User: The target is the pentacotripeptide-repeat region of a Selaginella moellendorffii PRORP domain-containing protein: MPEKNPYSWTLLVYGYAQLGLLERALGVFVAMPEKDLVALTAMMDSYTRNAAFDRAVEIFNEAKLVESPDRACFTSALVACSHWGRVGMGMRVLDSMERDYGLIPGEQHYRCVSDLWARAAERV
The starting binder is a nanobody, numbered sequentially along its chain: QVQLQESGGGLVQTGGSLRLSCKASGRTSGILYMAWSRQAPGKQREFVASIRVSTGNAYYSGSVKGRFTVSRDNAKETVYLQMNDLKPEDSAVYYCAAFQRYPLGGVDVYEMYWGRGTQVTVSS

Predicted complex (target, then binder):
Amino acid sequence: MPEKNPYSWTLLVYGYAQLGLLERALGVFVAMPEKDLVALTAMMDSYTRNAAFDRAVEIFNEAKLVESPDRACFTSALVACSHWGRVGMGMRVLDSMERDYGLIPGEQHYRCVSDLWARAAERV
Amino acid sequence: QVQLQESGGGLVQTGGSLRLSCKASGRTSGILYMAWSRQAPGKQREFVASIRVSTGNAYYSGSVKGRFTVSRDNAKETVYLQMNDLKPEDSAVYYCAAFQRYPLGGVDVYEMYWGRGTQVTVSS
């Protein structure tokens, strides 16, 4: 069993996510007494790597309810939207980043936006 | 309810410059982003540049960074793409896009619009 301190839980979620072991990462994540943004972001990235983009966005929406998402969390949400091909959703996430959370988008966020526009263009 | 009209395309020699315009008309309130994409014969449409209307912050694809500049005249509802140091690889139909947020029945609605394109041909 992993250590029960917050960093041990987060490290296990992150480790299993990096190994592509989605169900193990999820098992640890569900068991966490308190979820931090690092664990939430790791789960989002794990779901995205496993093409479960809807689940990644659900985690992001949960993060918004219980935490204040940081720039990294928004990056992960935008990556999920881009791979999902959900251009409208991704652009709404970027709008919310500045409007609702006062976070100024950076280069990594605009790189995701360029990917969203490219995907939109492909469908035309 | 937004119409996009591109103009300014034409034939130019390698190393030359062109300025494209895209005028938005109709119900233009709430346009958050405008973007340029392009499509060369036999290729997929690719992202060129985007601009956040409220801030003027712009992002460019790697292939055009340093040579192209996107800007907006808010009073005229027009976005521009200044294309300098043009190369034969820049030959394409250039398309304008807009992403809009507007209220409807007490909720925000998001929509994306595309123009019909303007041809740019760069001769050797």
């Amino acid at each position: 069993m992993p250590e029960k301190n917050p960093y041990s839980w987060t490290l296990l979620v992150y480790g299993y996510a990096q190994l592509g072991l989605l169900e193990r990462a999820l098992g640890v994540f569900v068991a966490m007494p308190e979820k931090d943004l690092v664990a939430l972001t790791a789960m989002m990235d794990s779901y995205t790597r496993n093409a479960a983009f809807d689940r990644a966005v659900e985690i992001f929406n949960e993060a918004k309810l219980v935490e204040s998402p940081d720039r990294a969390c928004f990056t992960s949400a935008l990556v999920a939207c881009s791979h999902w091909g959900r251009v409208g959703m991704g652009m709404r996430v970027l709008d919310s980043m500045e409007r609702d959370y006062g976070l100024i988008p950076g280069e990594q966020h605009y790189r995701c936006v360029s990917d969203l526009w490219a995907r939109a263009a492909e469908r035309v | 309810q937004v119409q996009l009209q591109e103009s300014g395309g034409g034939l130019v020699q390698t190393g030359g410059s062109l300025r494209l315009s895209c005028k938005a008309s109709g119900r233009t309130s709430g346009i958050l982003y405008m973007a340029w994409s392009r499509q060369a014969p036999g290729k997929q449409r690719e992202f060129v540049a985007s601009i956040r209307v409220s801030t003027g912050n712009a992002y460019y694809s790697g292939s055009v960074k340093g040579r192209f500049t996107v800007s907006r005249d808010n009073a005229k509802e027009t976005v521009y793409l200044q294309m300098n140091d043009l190369k034969p690889e820049d030959s394409a139909v250039y398309y304008c896009a807009a992403f809009q947020r507007y209220p409807l029945g007490g909720v925000d609605v998001y929509e994306m619009y595309w123009g019909r394109g303007t041809q740019v041909t760069v001769s050797s």
Where do they meet?

Reply: On target helices that present hydrophobic V87, M91, L94 and W117 beside charged R92, D95, E98 and R99. All structures and binding effects here are computed, not measured, and may be mistaken. Each variant is compared with the template, the best design so far.

User: The binder's Y33, in CDR1, packs on target M91 and L94. Would Y33->K be worth keeping?

Reply: No, predicted binding declines sharply, and no reliable pose emerges. A charged lysine probably suits this hydrophobic patch poorly.

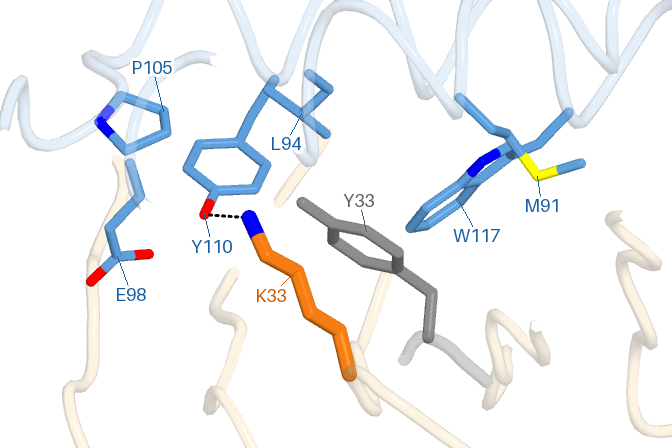
Y33->K near target M91 and L94, with the old side chain gray, the new one orange and target residues blue. Each close-up shows one of several predicted models, with close polar atoms joined by dashes; the discussion ignores those that don't recur across predictions.

User: In CDR3, F99 rests on target M91 and W117, while the binder's Y110 touches target R92 and hydrogen-bonds to D95. Does F99->M/Y110->W hurt or help?

Reply: It hurts badly in the prediction, leaving the pose uncertain. Either mutation could be responsible.

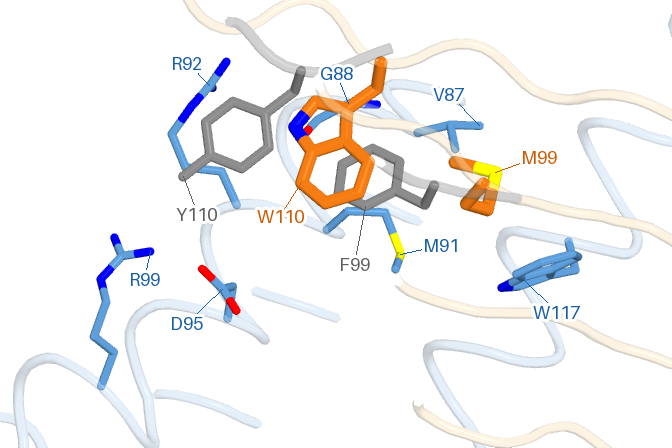
F99->M/Y110->W near target M91, D95 and W117.

User: CDR2's Y59 contacts target E107, Y110, R111 and S114. True or false: Y59->W weakens binding.

Reply: False, it is predicted to strengthen it, and W59 joins the template. Its contacts narrow to target Y110, so the broader ring may simply fit that aromatic neighbor better.

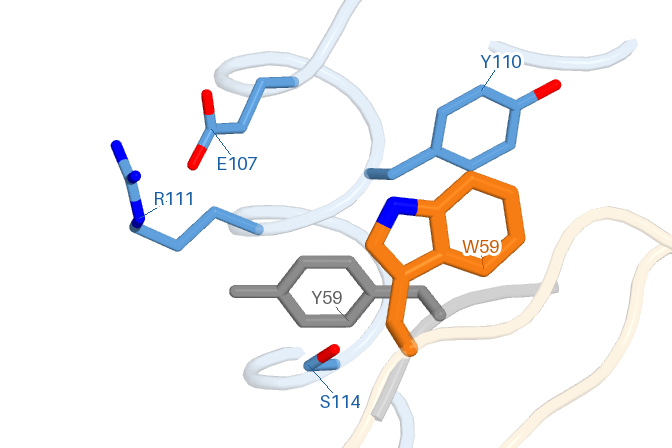
Y59->W near target Y110 and R111.

User: Binder Y33 now also reaches target W117, and CDR3's R101 forms a salt bridge with target D95, near R99. Would Y33->F/R101->Y bind less well than the template?

Reply: No, about as well by prediction, so the template stays. F33 keeps target M91 and L94, while Y101 makes no lasting contact. The binder's R52 picks up a salt bridge to D95, perhaps compensating.

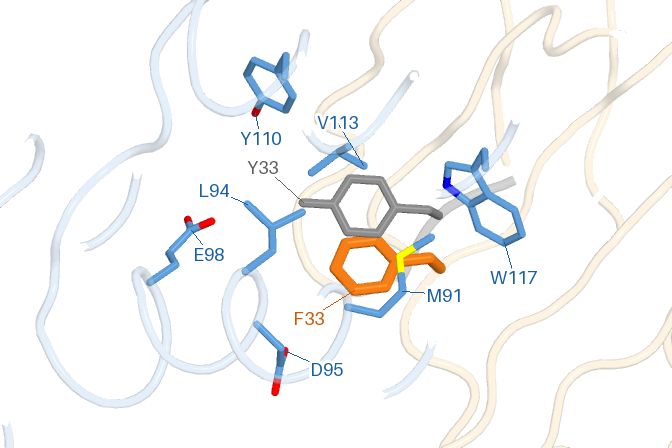
Y33->F near target M91, L94 and D95.

User: CDR1's L32 lies against target D95, and Y33 against M91, L94 and W117. Is L32->F/Y33->F worth adopting?

Reply: No, computed binding falls steeply. F32 touches target M91 and D95, and F33 touches M91, L94 and Y110. Since F33 was tolerated alongside Y101, bulk at 32 is the likelier problem, though it is not tested alone.

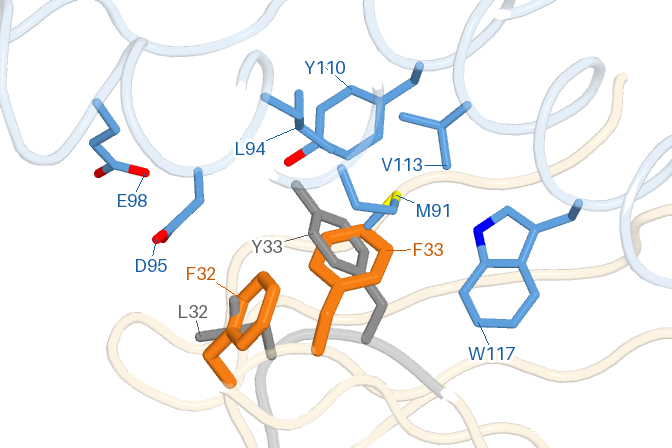
L32->F/Y33->F near target M91, L94 and D95.

User: The binder's Y110 packs on target R92 and hydrogen-bonds to D95 and R99. Say whether Y110->Q hurts or helps.

Reply: It hurts greatly in the model, with no dependable pose. Glutamine can hydrogen-bond but apparently cannot replace tyrosine in this template.

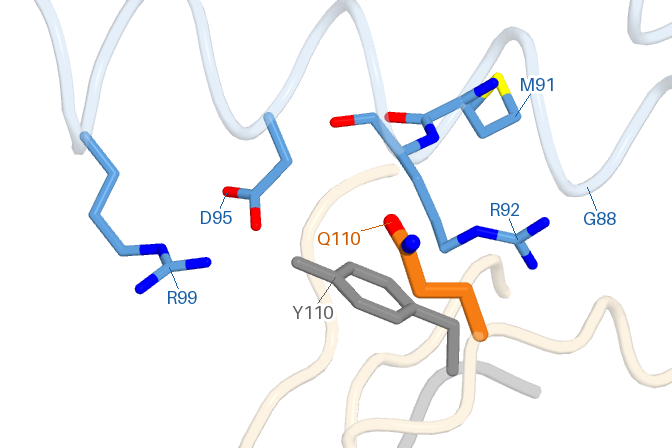
Y110->Q, overlaid on the template's pose, near target R92, D95 and R99.

User: Binder W59 packs on target Y110, and the binder's own Y110 on target R92 and D95. True or false: W59->D/Y110->R weakens binding.

Reply: True, it is predicted to be far weaker, with no settled pose. Both rings give way to charges, and their effects cannot be separated.

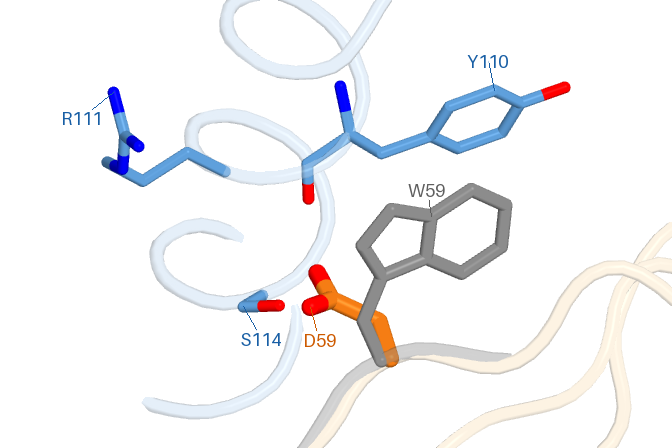
W59->D, overlaid on the template's pose, near target Y110 and R111.

User: CDR2's S50 grazes target W117, and CDR3's M112 contacts target V87, W117 and A120. Would S50->T/M112->F bind less well?

Reply: No, it is expected to bind better, and both mutations enter the template. T50 packs against and hydrogen-bonds to W117, F112 keeps methionine's partners, and binder R52 gains a salt bridge to target D95. Snugger packing around W117 is plausible, but neither mutation can claim sole credit.

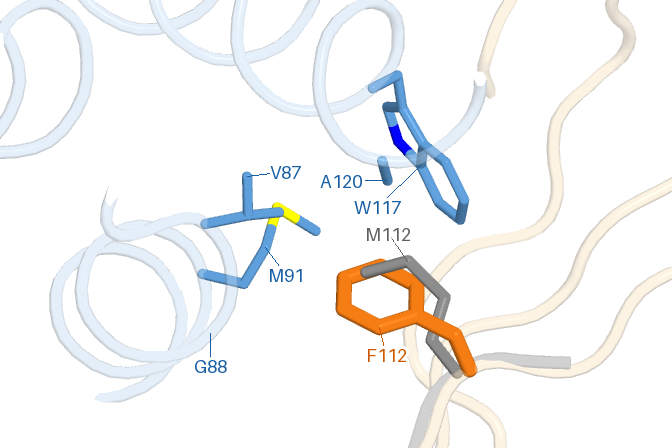
M112->F near target V87, W117 and A120.

User: CDR3's D108 only brushes target R99, while F112 sits on target V87, W117 and A120. Would D108->Q/F112->W be worth keeping?

Reply: No, modelled binding drops a long way. Q108 still brushes R99 and W112 adds target M91, but binder R52 loses its bridge to D95. Tryptophan may be too large, or the lost negative charge may matter.

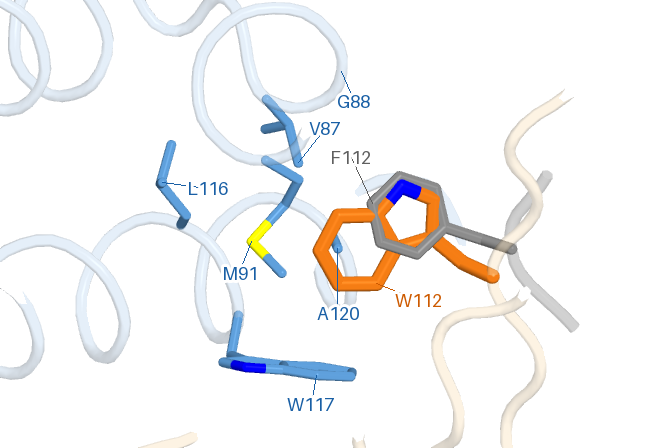
F112->W near target V87, M91 and W117.

User: Binder L32 touches target D95, and binder Y110 engages target R92, D95 and R99. Does L32->V/Y110->K hurt or help?

Reply: It helps, according to the prediction, and becomes the template. V32 still touches D95, but K110 has no stable target contact. Binder Y33 now packs on D95 and R52 on E98, suggesting a small rearrangement. The contacts do not explain why this pair gains when Y110->Q loses so much.

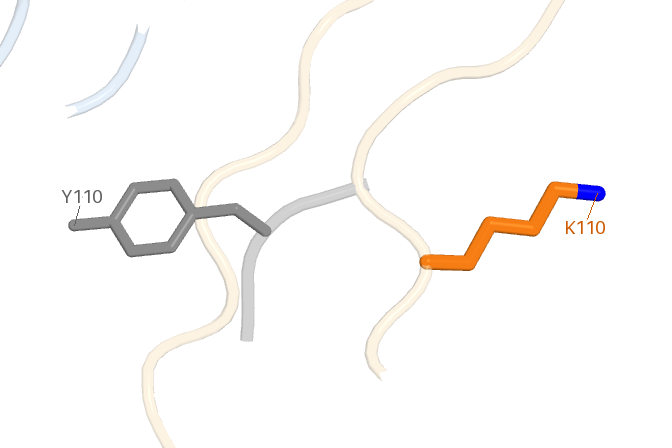
Y110->K, with the old binder overlaid on the new pose and no target residue close enough to draw.

User: CDR2's N57 skims target E98 and Y110, and CDR3's A97 packs on target W117. True or false: N57->Y/A97->P weakens binding.

Reply: True, predicted binding is weaker. Y57 packs on target Y110 and P97 stays on W117, while binder Y33 trades D95 for target Y110. The new ring may shift its neighbors, or proline may strain the backbone.

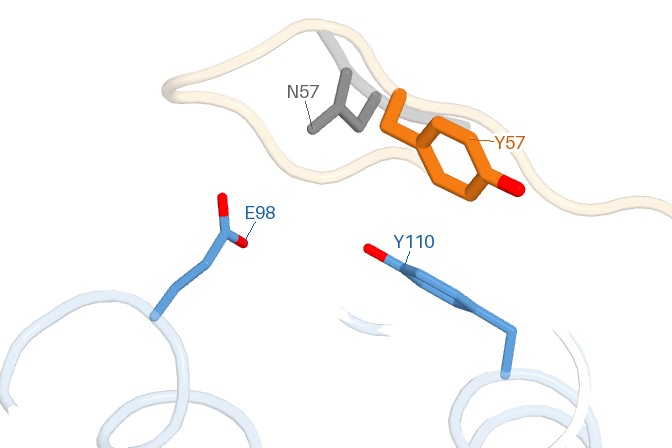
N57->Y near target E98 and Y110.

User: Binder F112 now contacts target V87, G88, M91, W117 and A120. Would F112->Y bind less well?

Reply: Yes, less well in the model. Y112 retains only V87 and A120. Its hydroxyl probably fits this nonpolar surface poorly and displaces the ring.

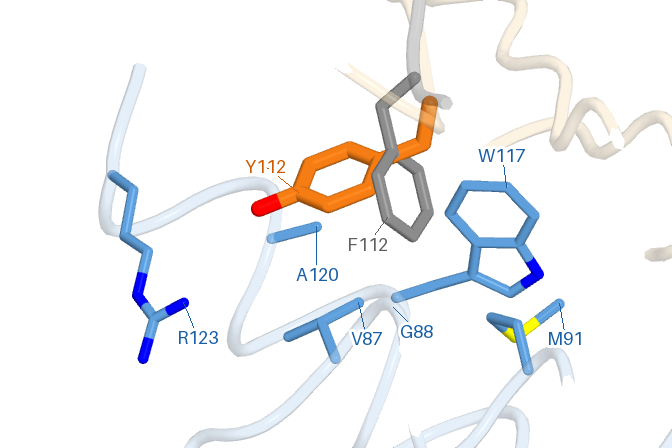
F112->Y near target V87, M91, W117 and A120.

User: Binder W59 lies on target E107 and Y110, and A97 on target W117. Should W59->R/A97->F be adopted?

Reply: No, predicted binding declines severely and the pose becomes unreliable. Losing the ring at 59, crowding W117, or both could explain it.

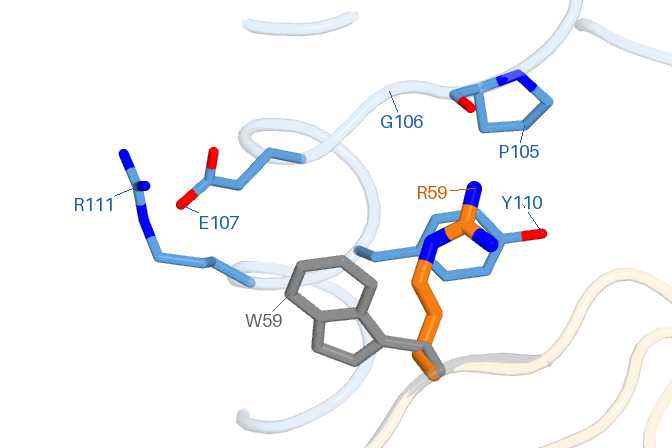
W59->R, overlaid on the template's pose, near target E107 and Y110.

User: Binder A97 packs on target W117, which its neighbor A98 hardly reaches. Does A97->V/A98->M hurt or help?

Reply: It hurts considerably, as computed. Both positions contact W117 much as before, so the contacts offer no explanation. The base of CDR3 may lack room for larger side chains.

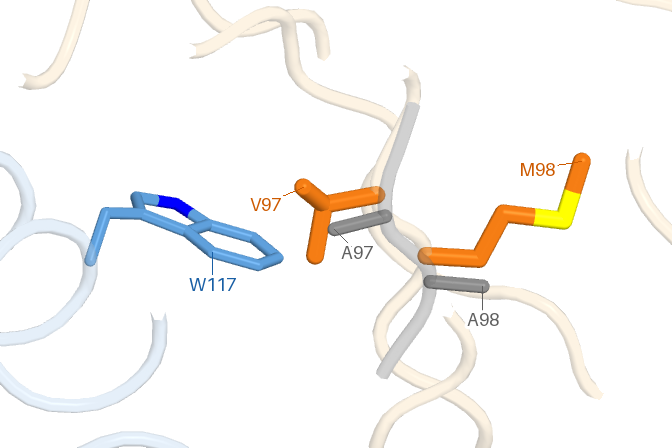
A97->V/A98->M near target W117.

User: CDR3's L104 has no persistent target contact. True or false: L104->S weakens binding.

Reply: False; predicted binding barely shifts, and the template keeps leucine. Serine also stays clear of the target, which probably explains the indifference.

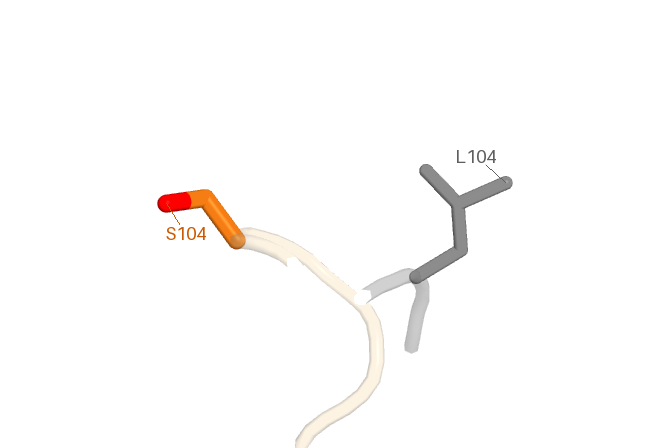
L104->S, with the old binder overlaid on the new pose and no target residue close enough to draw.

User: Binder V32 touches target D95, and F99 packs on target M91, R92 and W117. Would V32->R/F99->L bind less well?

Reply: Yes, far less well by prediction, with no trustworthy pose. Both variants replacing F99 fare badly, hinting that its ring matters, but each carries another mutation.

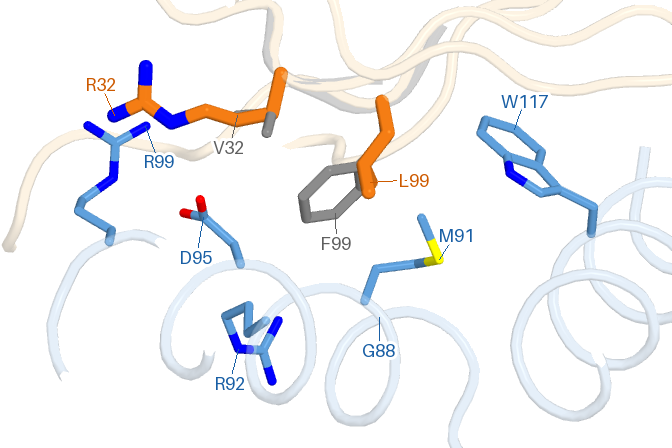
V32->R/F99->L, overlaid on the template's pose, near target M91, D95 and W117.

User: CDR2's R52 forms salt bridges with target D95 and E98, and binder A97 contacts target W117. Is R52->Y/A97->E worth keeping?

Reply: No, expected binding falls sharply, and no clear pose remains. Tyrosine cannot form those bridges, and glutamate would put a charge beside W117; either could be costly.

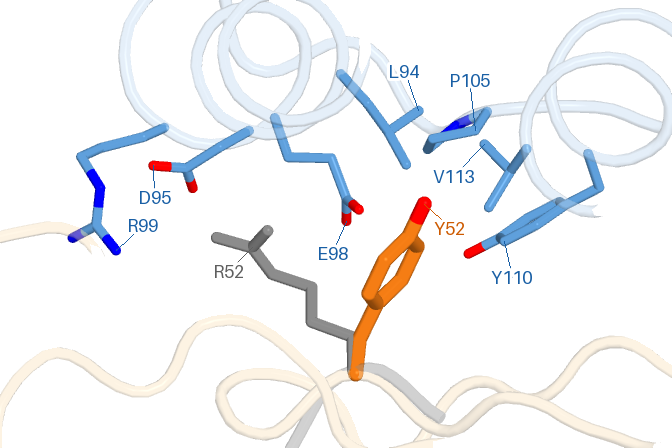
R52->Y, overlaid on the template's pose, near target D95 and E98.

User: CDR1's A35 packs on target W117. Does A35->S hurt or help?

Reply: Neither, in the prediction, so alanine stays. Serine keeps the contact, presumably because it is similarly small.

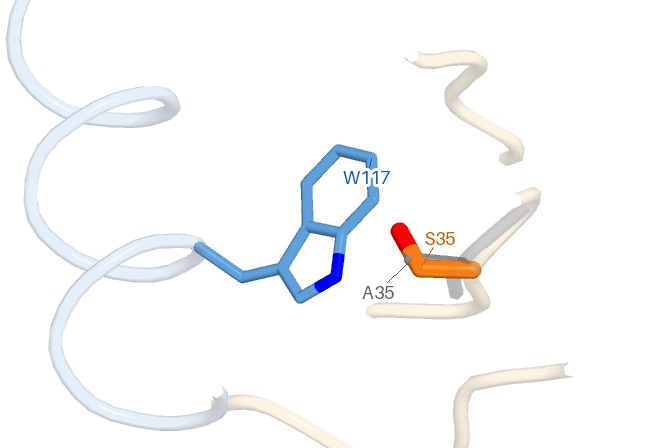
A35->S near target W117.

User: Which design is best overall, and what does this target want?

Reply: The best carries L32->V/S50->T/Y59->W/Y110->K/M112->F and is predicted to bind far better than the start, with a confidently modelled interface: QVQLQESGGGLVQTGGSLRLSCKASGRTSGIVYMAWSRQAPGKQREFVATIRVSTGNAWYSGSVKGRFTVSRDNAKETVYLQMNDLKPEDSAVYYCAAFQRYPLGGVDVKEFYWGRGTQVTVSS

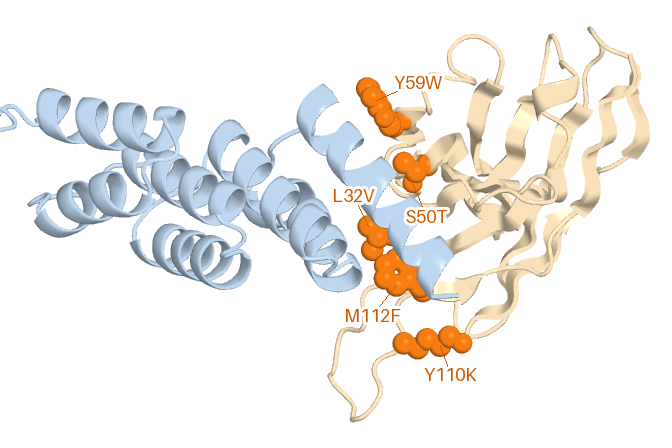
The final complex, with the target pale blue, the binder pale orange and the changed side chains as orange spheres.

The predictions favor close, mostly nonpolar packing around target M91 and W117. On the binder, that means an aromatic ring at 33, phenylalanine at 112 and probably 99, and small residues at 35 and 97, with T50 hydrogen-bonding to W117. Framework R45, F47 and W114 extend the contact along that helix, and tryptophan at 59 suits target Y110.

At the charged edge, the favored design pairs binder R52 with target D95 and E98, and binder E111 with target R92. Binder R101 also bridges to D95 but looks more replaceable. Compact V32 and K110 are supported only as a pair.

The predictions argue against lysine at binder position 33, tyrosine at 112, and glutamine replacing tyrosine at 110. Less certainly, because those mutations come in pairs, they disfavor bulk at 32 or 97, charge at 59 and tryptophan at 112.